The starting design is a nanobody modelled against the acyl carrier protein AcpP. Nothing here was assayed: the structures and all changes in binding are a model's predictions.

Target sequence: MSDIAERVKKIVIDHLGVDAEKVSEGASFIDDLGADSLDTVELVMAFEEEFGVEIPDDAADSILTVGDAVKFIEKAQA

Starting nanobody: EVQLVESGGGLVEAGGSLRLSCVASGLTFSNYEMAWFRQVPGQEREFVSHINSRKDRTYYADSVKGRFTISRDNAKNAMYLQMNELKPDDTAVYYCAAAARPFFQIRLPRGYAFWGQGTQVTVSS

Residues are numbered sequentially along each chain, not by an antibody scheme, and mutations always refer to the binder.

The nanobody sits on an acidic surface with hydrophobic patches. From CDR1, Glu33 hydrogen-bonds to target Ser37, despite the like charge of target Asp36 nearby. From CDR2, Arg57 forms salt bridges with the target's Asp36, Asp39 and Glu42, while His50 and Tyr59 rest against its Leu38. CDR3 lays Pro102, Phe104 and Ile106 on largely hydrophobic surface, and its Arg101, Arg107 and Arg110 pair with target Asp31, Asp57 and Asp61, respectively. This design is the first parent sequence.

Problem: What does L108I, in CDR3, do to the interface?

Solution: Predicted binding is essentially unchanged. Leu108 only grazes target Asp57, and isoleucine makes no lasting contact, while binder Gln105 gains a hydrogen bond to that aspartate's backbone. Little seems at stake in this swap, and the parent sequence stays.

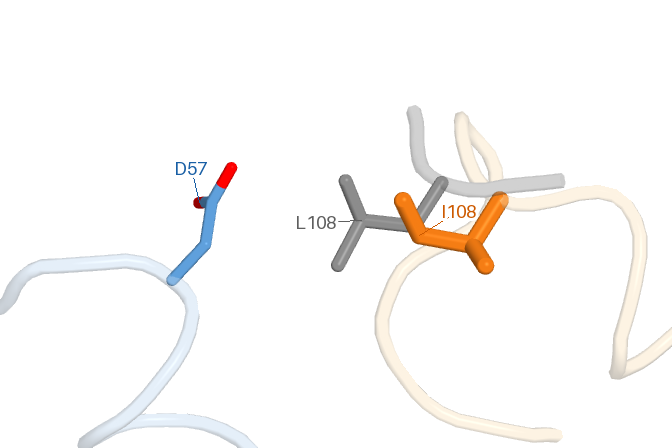
L108I beside target Asp57, with the old side chain gray, the new one orange and target residues blue. Only one of the repeated predictions is pictured each time, with dashes for its possible hydrogen bonds; the text counts only contacts that most of the models share.

Problem: How does the CDR3 combination F103E/F104L/R107W fare?

Solution: The modelled interface deteriorates, and the variant has no reliable pose. In the parent sequence, Phe103 bonds through its backbone to target Ser37, Phe104 packs among hydrophobic residues, and Arg107 pairs with target Asp57. Adding a negative charge and removing a positive one may suit this acidic surface poorly, but no mutation is isolated. All are dropped.

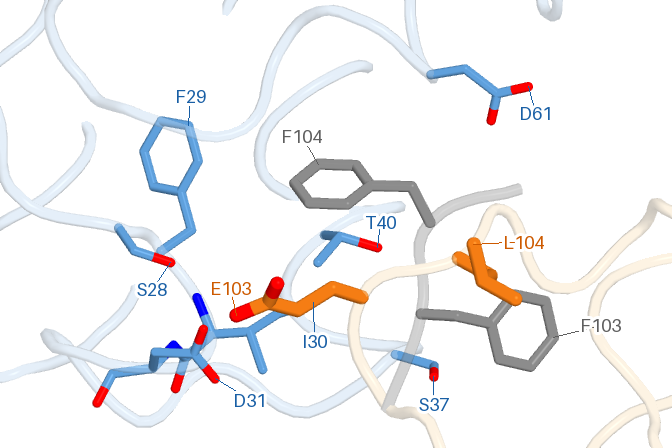
F104L and F103E laid onto the earlier design's pose, near target Phe29, Ile30, Ser37 and Thr40.

Problem: What happens when Q105S shortens a CDR3 side chain?

Solution: Predicted binding is improved. Gln105 lies against target Asp57 and Ala60. Serine still touches Asp57 and adds hydrogen bonds to its backbone and to target Asp61, while binder Arg110 gains a salt bridge with target Asp58. A small hydroxyl probably fits well between these acids. Q105S joins the parent sequence.

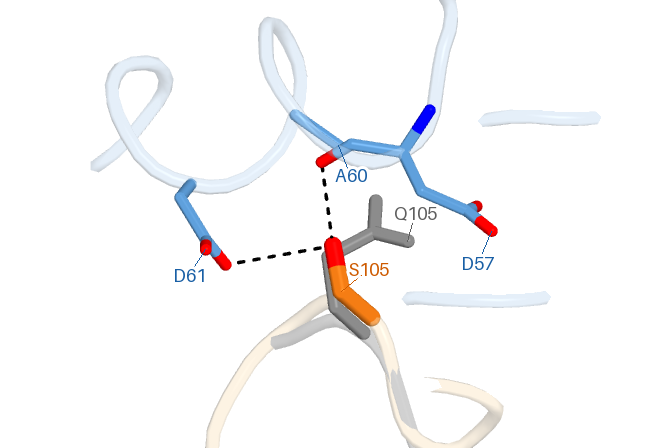
Q105S with target Asp57, Ala60 and Asp61.

Problem: What follows from F103L/L108P/G111N, all in CDR3?

Solution: This round brings a predicted gain. Leu103 keeps the backbone hydrogen bond to target Ser37 and adds one to Thr40. Pro108 packs on target Asp57, as leucine does in the parent sequence, and Asn111 hydrogen-bonds to target Asp61, where glycine has no steady contact. Binder Ser105 trades its bond to the Asp57 backbone for a backbone bond with Asp61, and binder Ile106 leaves target Ser37. The credit cannot be divided, and all three mutations are carried forward.

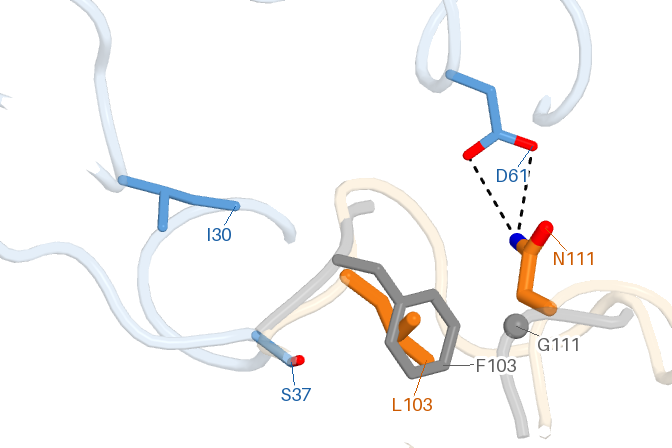
F103L and G111N with target Ile30, Ser37 and Asp61.

Problem: What is the effect of R57Y in CDR2?

Solution: It is predicted to weaken binding greatly, leaving no dependable pose. Binder Arg57 pairs with target Asp36, Asp39 and Glu42, and both packs on target Leu38 and bonds to its backbone. Neutral tyrosine cannot form salt bridges, which likely explains the loss. Arginine stays.

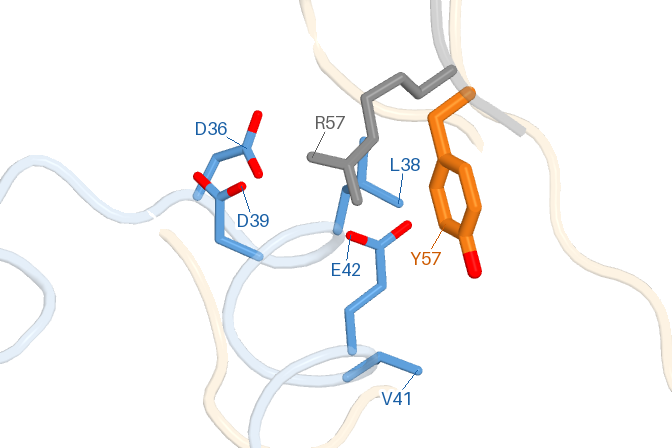
R57Y with target Asp36, Leu38, Asp39 and Glu42.

Problem: How does CDR3 respond to L103F/F104Q/S105W?

Solution: The modelled interface deteriorates sharply, with no credible pose. Position 103 reverts to its starting residue, polar glutamine replaces a ring that packs on target Phe29, Ile30, Thr40, Ile63 and Leu64, and bulky tryptophan replaces the serine bonded to target Asp61. Either of the latter changes could plausibly do harm. None is kept.

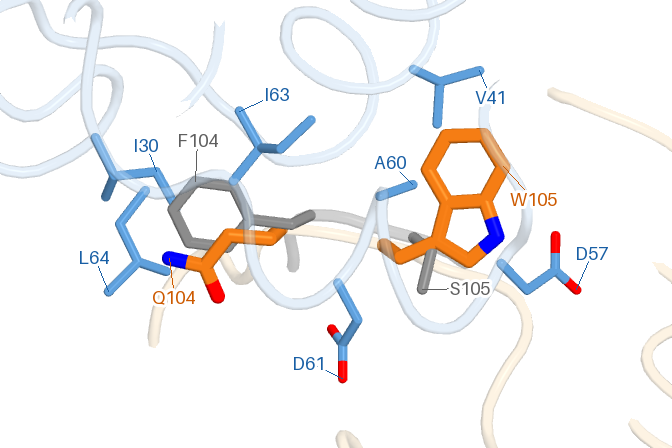
F104Q and S105W with target Ile30, Asp57, Asp61 and Leu64.

Problem: What comes of R57K/R101G/F104V, spanning CDR2 and CDR3?

Solution: The result is a large predicted loss, and the pose is uncertain. Lysine keeps the charge of binder Arg57 but lacks its broad hydrogen-bonding group, glycine cannot pair with target Asp31, and valine offers the hydrophobic patch less than phenylalanine. Any of these could contribute, and the parent sequence stands.

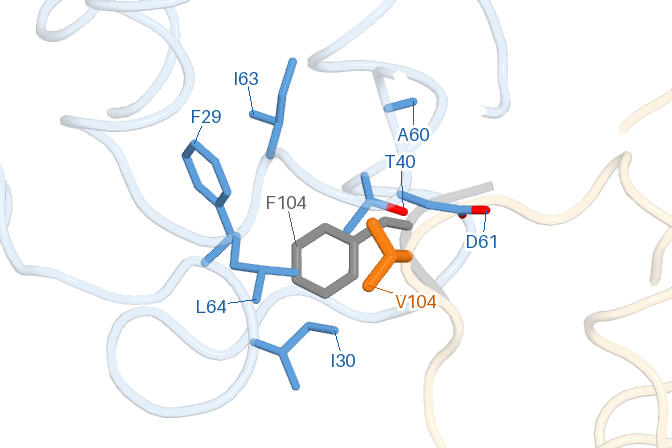
F104V with target Phe29, Ile30, Thr40, Ile63 and Leu64.

Problem: Where does E33S/Y59D/R110N, with a mutation in each CDR, lead?

Solution: Predicted binding is much reduced, and the model finds no convincing pose. The mutations replace Glu33, which bonds to target Ser37, Tyr59, which packs on target Val41, and Arg110, which pairs with target Asp58 and Asp61. Aspartate beside a hydrophobic residue on an acidic target is one possible cause. The set is discarded.

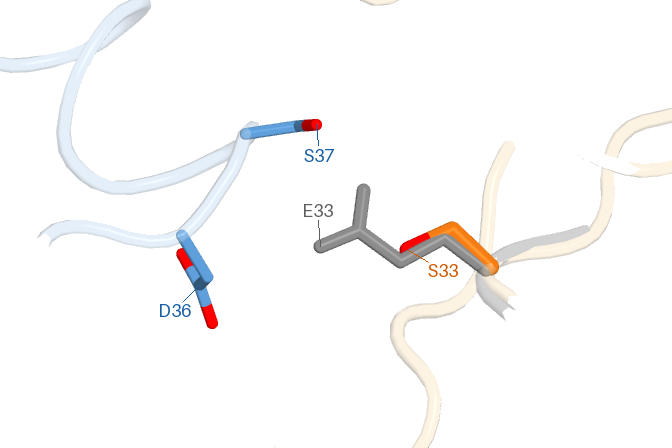
E33S laid onto the earlier design's pose, beside target Asp36 and Ser37.

Problem: What does F104M do at the target's hydrophobic patch?

Solution: The modelled interface improves greatly. Methionine keeps the packing on target Phe29, Ile30 and Thr40 but gives up Ile63 and Leu64. The contacts alone do not explain the gain, though an aliphatic chain may settle here more easily than a rigid ring. F104M enters the parent sequence.

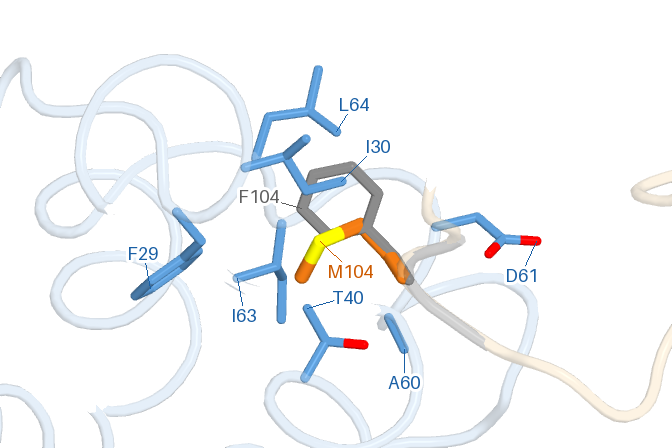
F104M with target Phe29, Ile30, Thr40, Ile63 and Leu64.

Problem: How does S105N affect binding?

Solution: A large loss is predicted. Asparagine hydrogen-bonds to target Asp57 and touches Ala60, but serine's bonds to target Asp61 disappear, as does the packing of binder Pro108 on Asp57. The larger amide may displace the loop. Serine is retained.

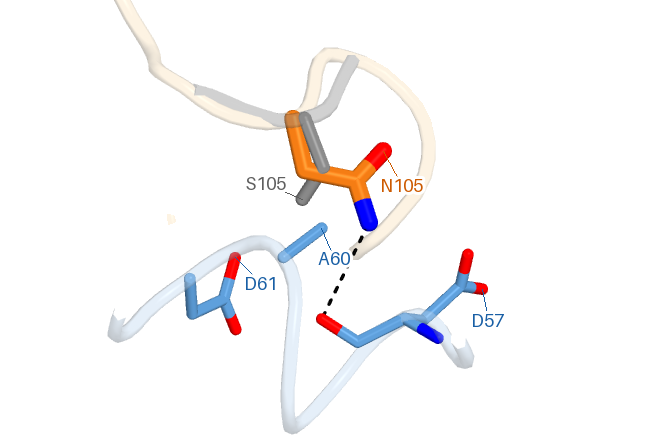
S105N with target Asp57, Ala60 and Asp61.

Problem: What happens with M104L?

Solution: Predicted binding stays about level. Leucine keeps target Ile30 and exchanges Phe29 and Thr40 for Asp61 and Leu64. The patch apparently accepts either aliphatic chain, which suggests leucine need not be the culprit in the earlier F103E/F104L/R107W. Methionine remains.

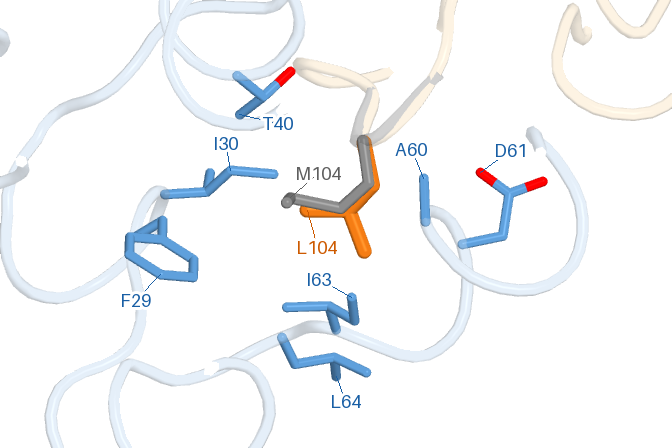
M104L with target Phe29, Ile30, Thr40, Asp61 and Leu64.

Problem: What does I106E do in CDR3?

Solution: Predicted binding is sharply reduced, without a trustworthy pose. Ile106 packs on target Val41, and a carboxylate is probably a poor substitute against that nonpolar side chain. The mutation is set aside.

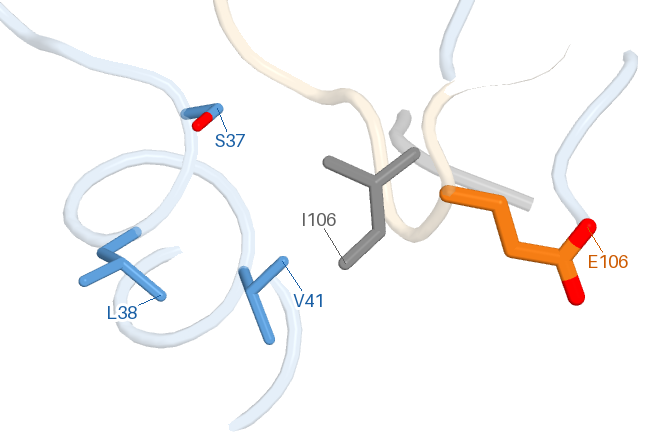
I106E with target Ser37, Leu38 and Val41.

Problem: How does S105K fare among the target's aspartates?

Solution: The modelled interface deteriorates badly, and no pose is well supported. Lysine complements the charge of target Asp57 and Asp61, but it is far longer than the serine that nestles there. Size seems to matter more than charge, so Ser105 stays.

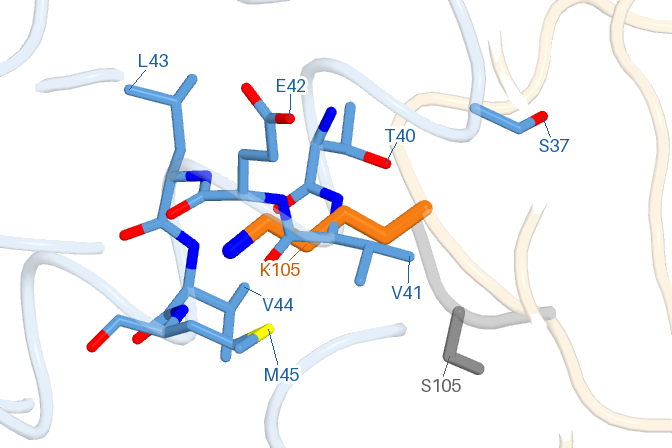
S105K laid onto the earlier design's pose, with target Thr40, Val41, Glu42 and Met45.

Problem: What is the effect of P108S?

Solution: Serine here is predicted to weaken binding considerably. Pro108 packs on target Asp57, whereas serine merely brushes Asp57 and Asp61. Proline may supply both nonpolar contact and a restraint on the loop's shape, and it is kept.

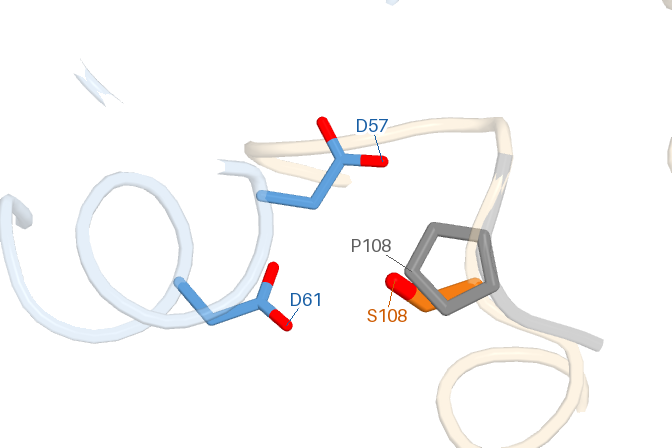
P108S with target Asp57 and Asp61.

Problem: What follows from I106N?

Solution: The predicted loss is large, and the variant cannot be placed with confidence. Asparagine is close to isoleucine in size and uncharged, so taken with I106E this suggests that target Val41 needs a hydrophobic partner. Ile106 remains.

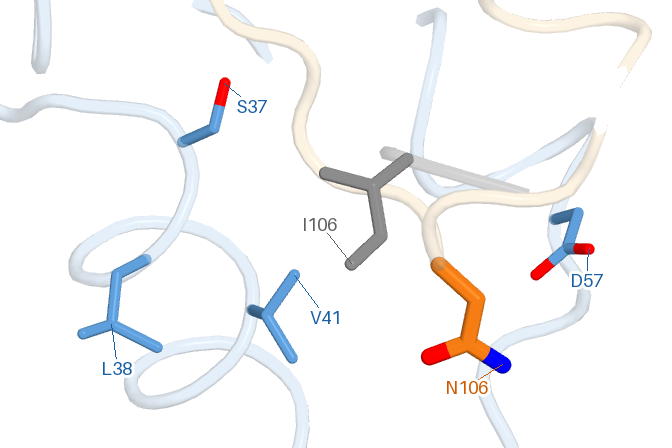
I106N with target Ser37, Leu38, Val41 and Asp57.

Problem: What does the charge reversal R110E do?

Solution: Predicted binding is about the same. The salt bridges to target Asp58 and Asp61 vanish, and glutamate finds no stable partner. The contacts do not account for this tolerance, but those bridges apparently add little. The parent sequence keeps arginine.

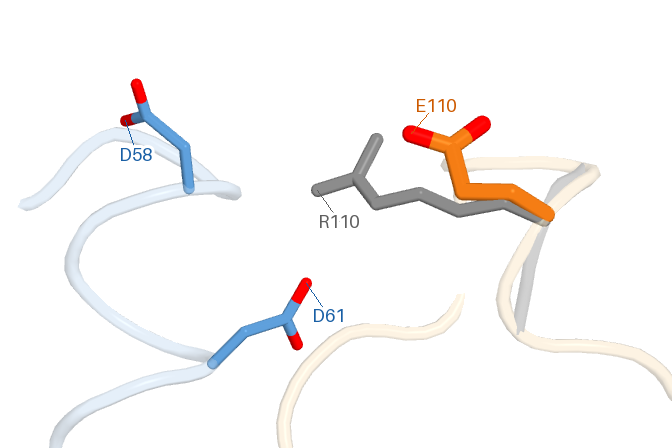
R110E with target Asp58 and Asp61.

Problem: How does R57H/R101L/I106L turn out?

Solution: Predicted binding is greatly reduced. His57 still packs on target Leu38 but loses arginine's salt bridges and its bond to the Leu38 backbone. Leu101 loses target Asp31, while Leu106 keeps target Val41. Binder His50 also leaves Leu38, and binder Glu33 no longer sits close to target Asp36. R57Y makes position 57 a likely contributor, though R57H is not isolated. Nothing is carried forward.

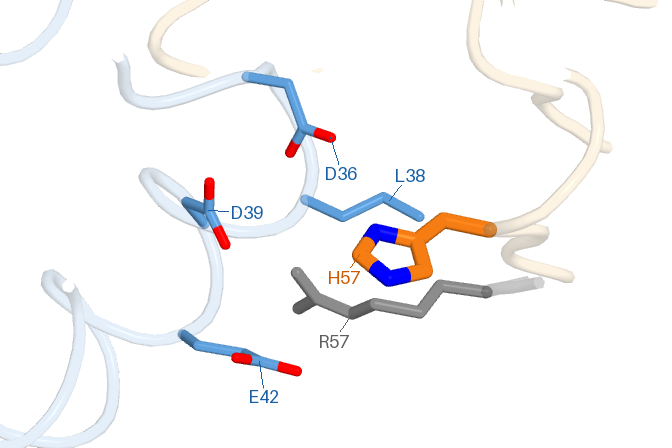
R57H with target Asp36, Leu38, Asp39 and Glu42.

Problem: What comes of S105N/I106V/R110Q?

Solution: The modelled interface deteriorates markedly. Asn105 again bonds to target Asp57 instead of Asp61, and binder Pro108 loses its packing. Val106 touches target Ser37 and Val41, Gln110 has no steady contact, and binder Met104 gains a backbone bond to target Thr40. S105N alone gives a large predicted loss and could suffice here. The parent sequence is unaltered.

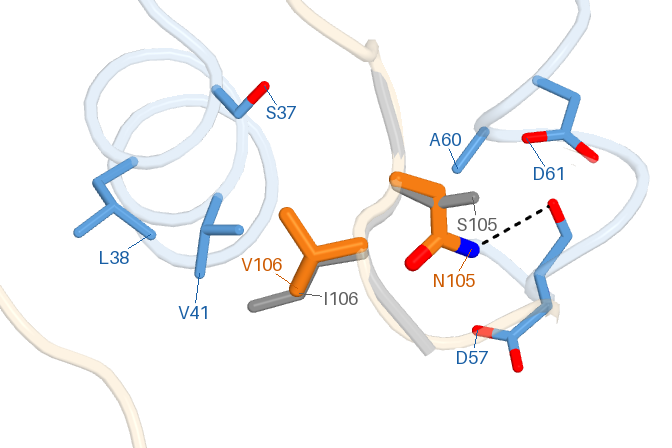
S105N and I106V with target Ser37, Val41, Asp57, Ala60 and Asp61.

The best design carries F103L/F104M/Q105S/L108P/G111N. Its interface is modelled with confidence, and its predicted binding is far better than that of the start.

Final nanobody: EVQLVESGGGLVEAGGSLRLSCVASGLTFSNYEMAWFRQVPGQEREFVSHINSRKDRTYYADSVKGRFTISRDNAKNAMYLQMNELKPDDTAVYYCAAAARPLMSIRPPRNYAFWGQGTQVTVSS

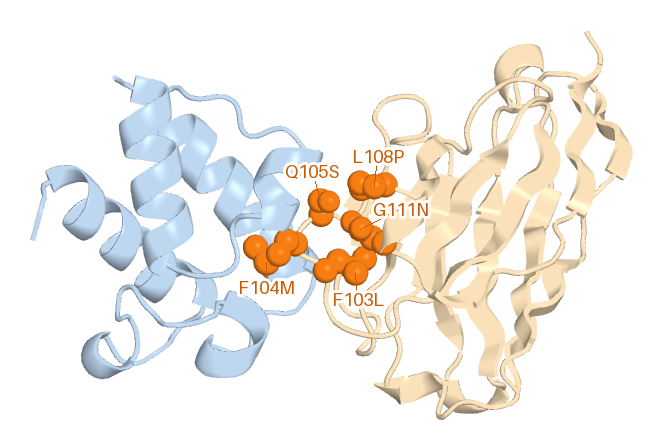
The whole final complex, with the target pale blue, the binder pale orange and side chains that differ from the start as orange spheres.

Against AcpP, the predictions favor arginine at binder position 57, facing the target's Asp36, Asp39 and Glu42. In CDR3 they favor methionine or leucine at 104 near target Ile30, a small serine at 105 bonding to target Asp61, hydrophobic isoleucine at 106 on target Val41, and proline over serine at 108 against target Asp57. Leu103 and Asn111 add hydrogen bonds, but are supported only as a group with Pro108.

The predictions disfavor tyrosine at 57, larger side chains at 105, and polar or acidic ones at 106. Positive charge seems to help this acidic target only in the proper place: it appears important at 57, dispensable at 110, and unable to make up for a poor fit at 105.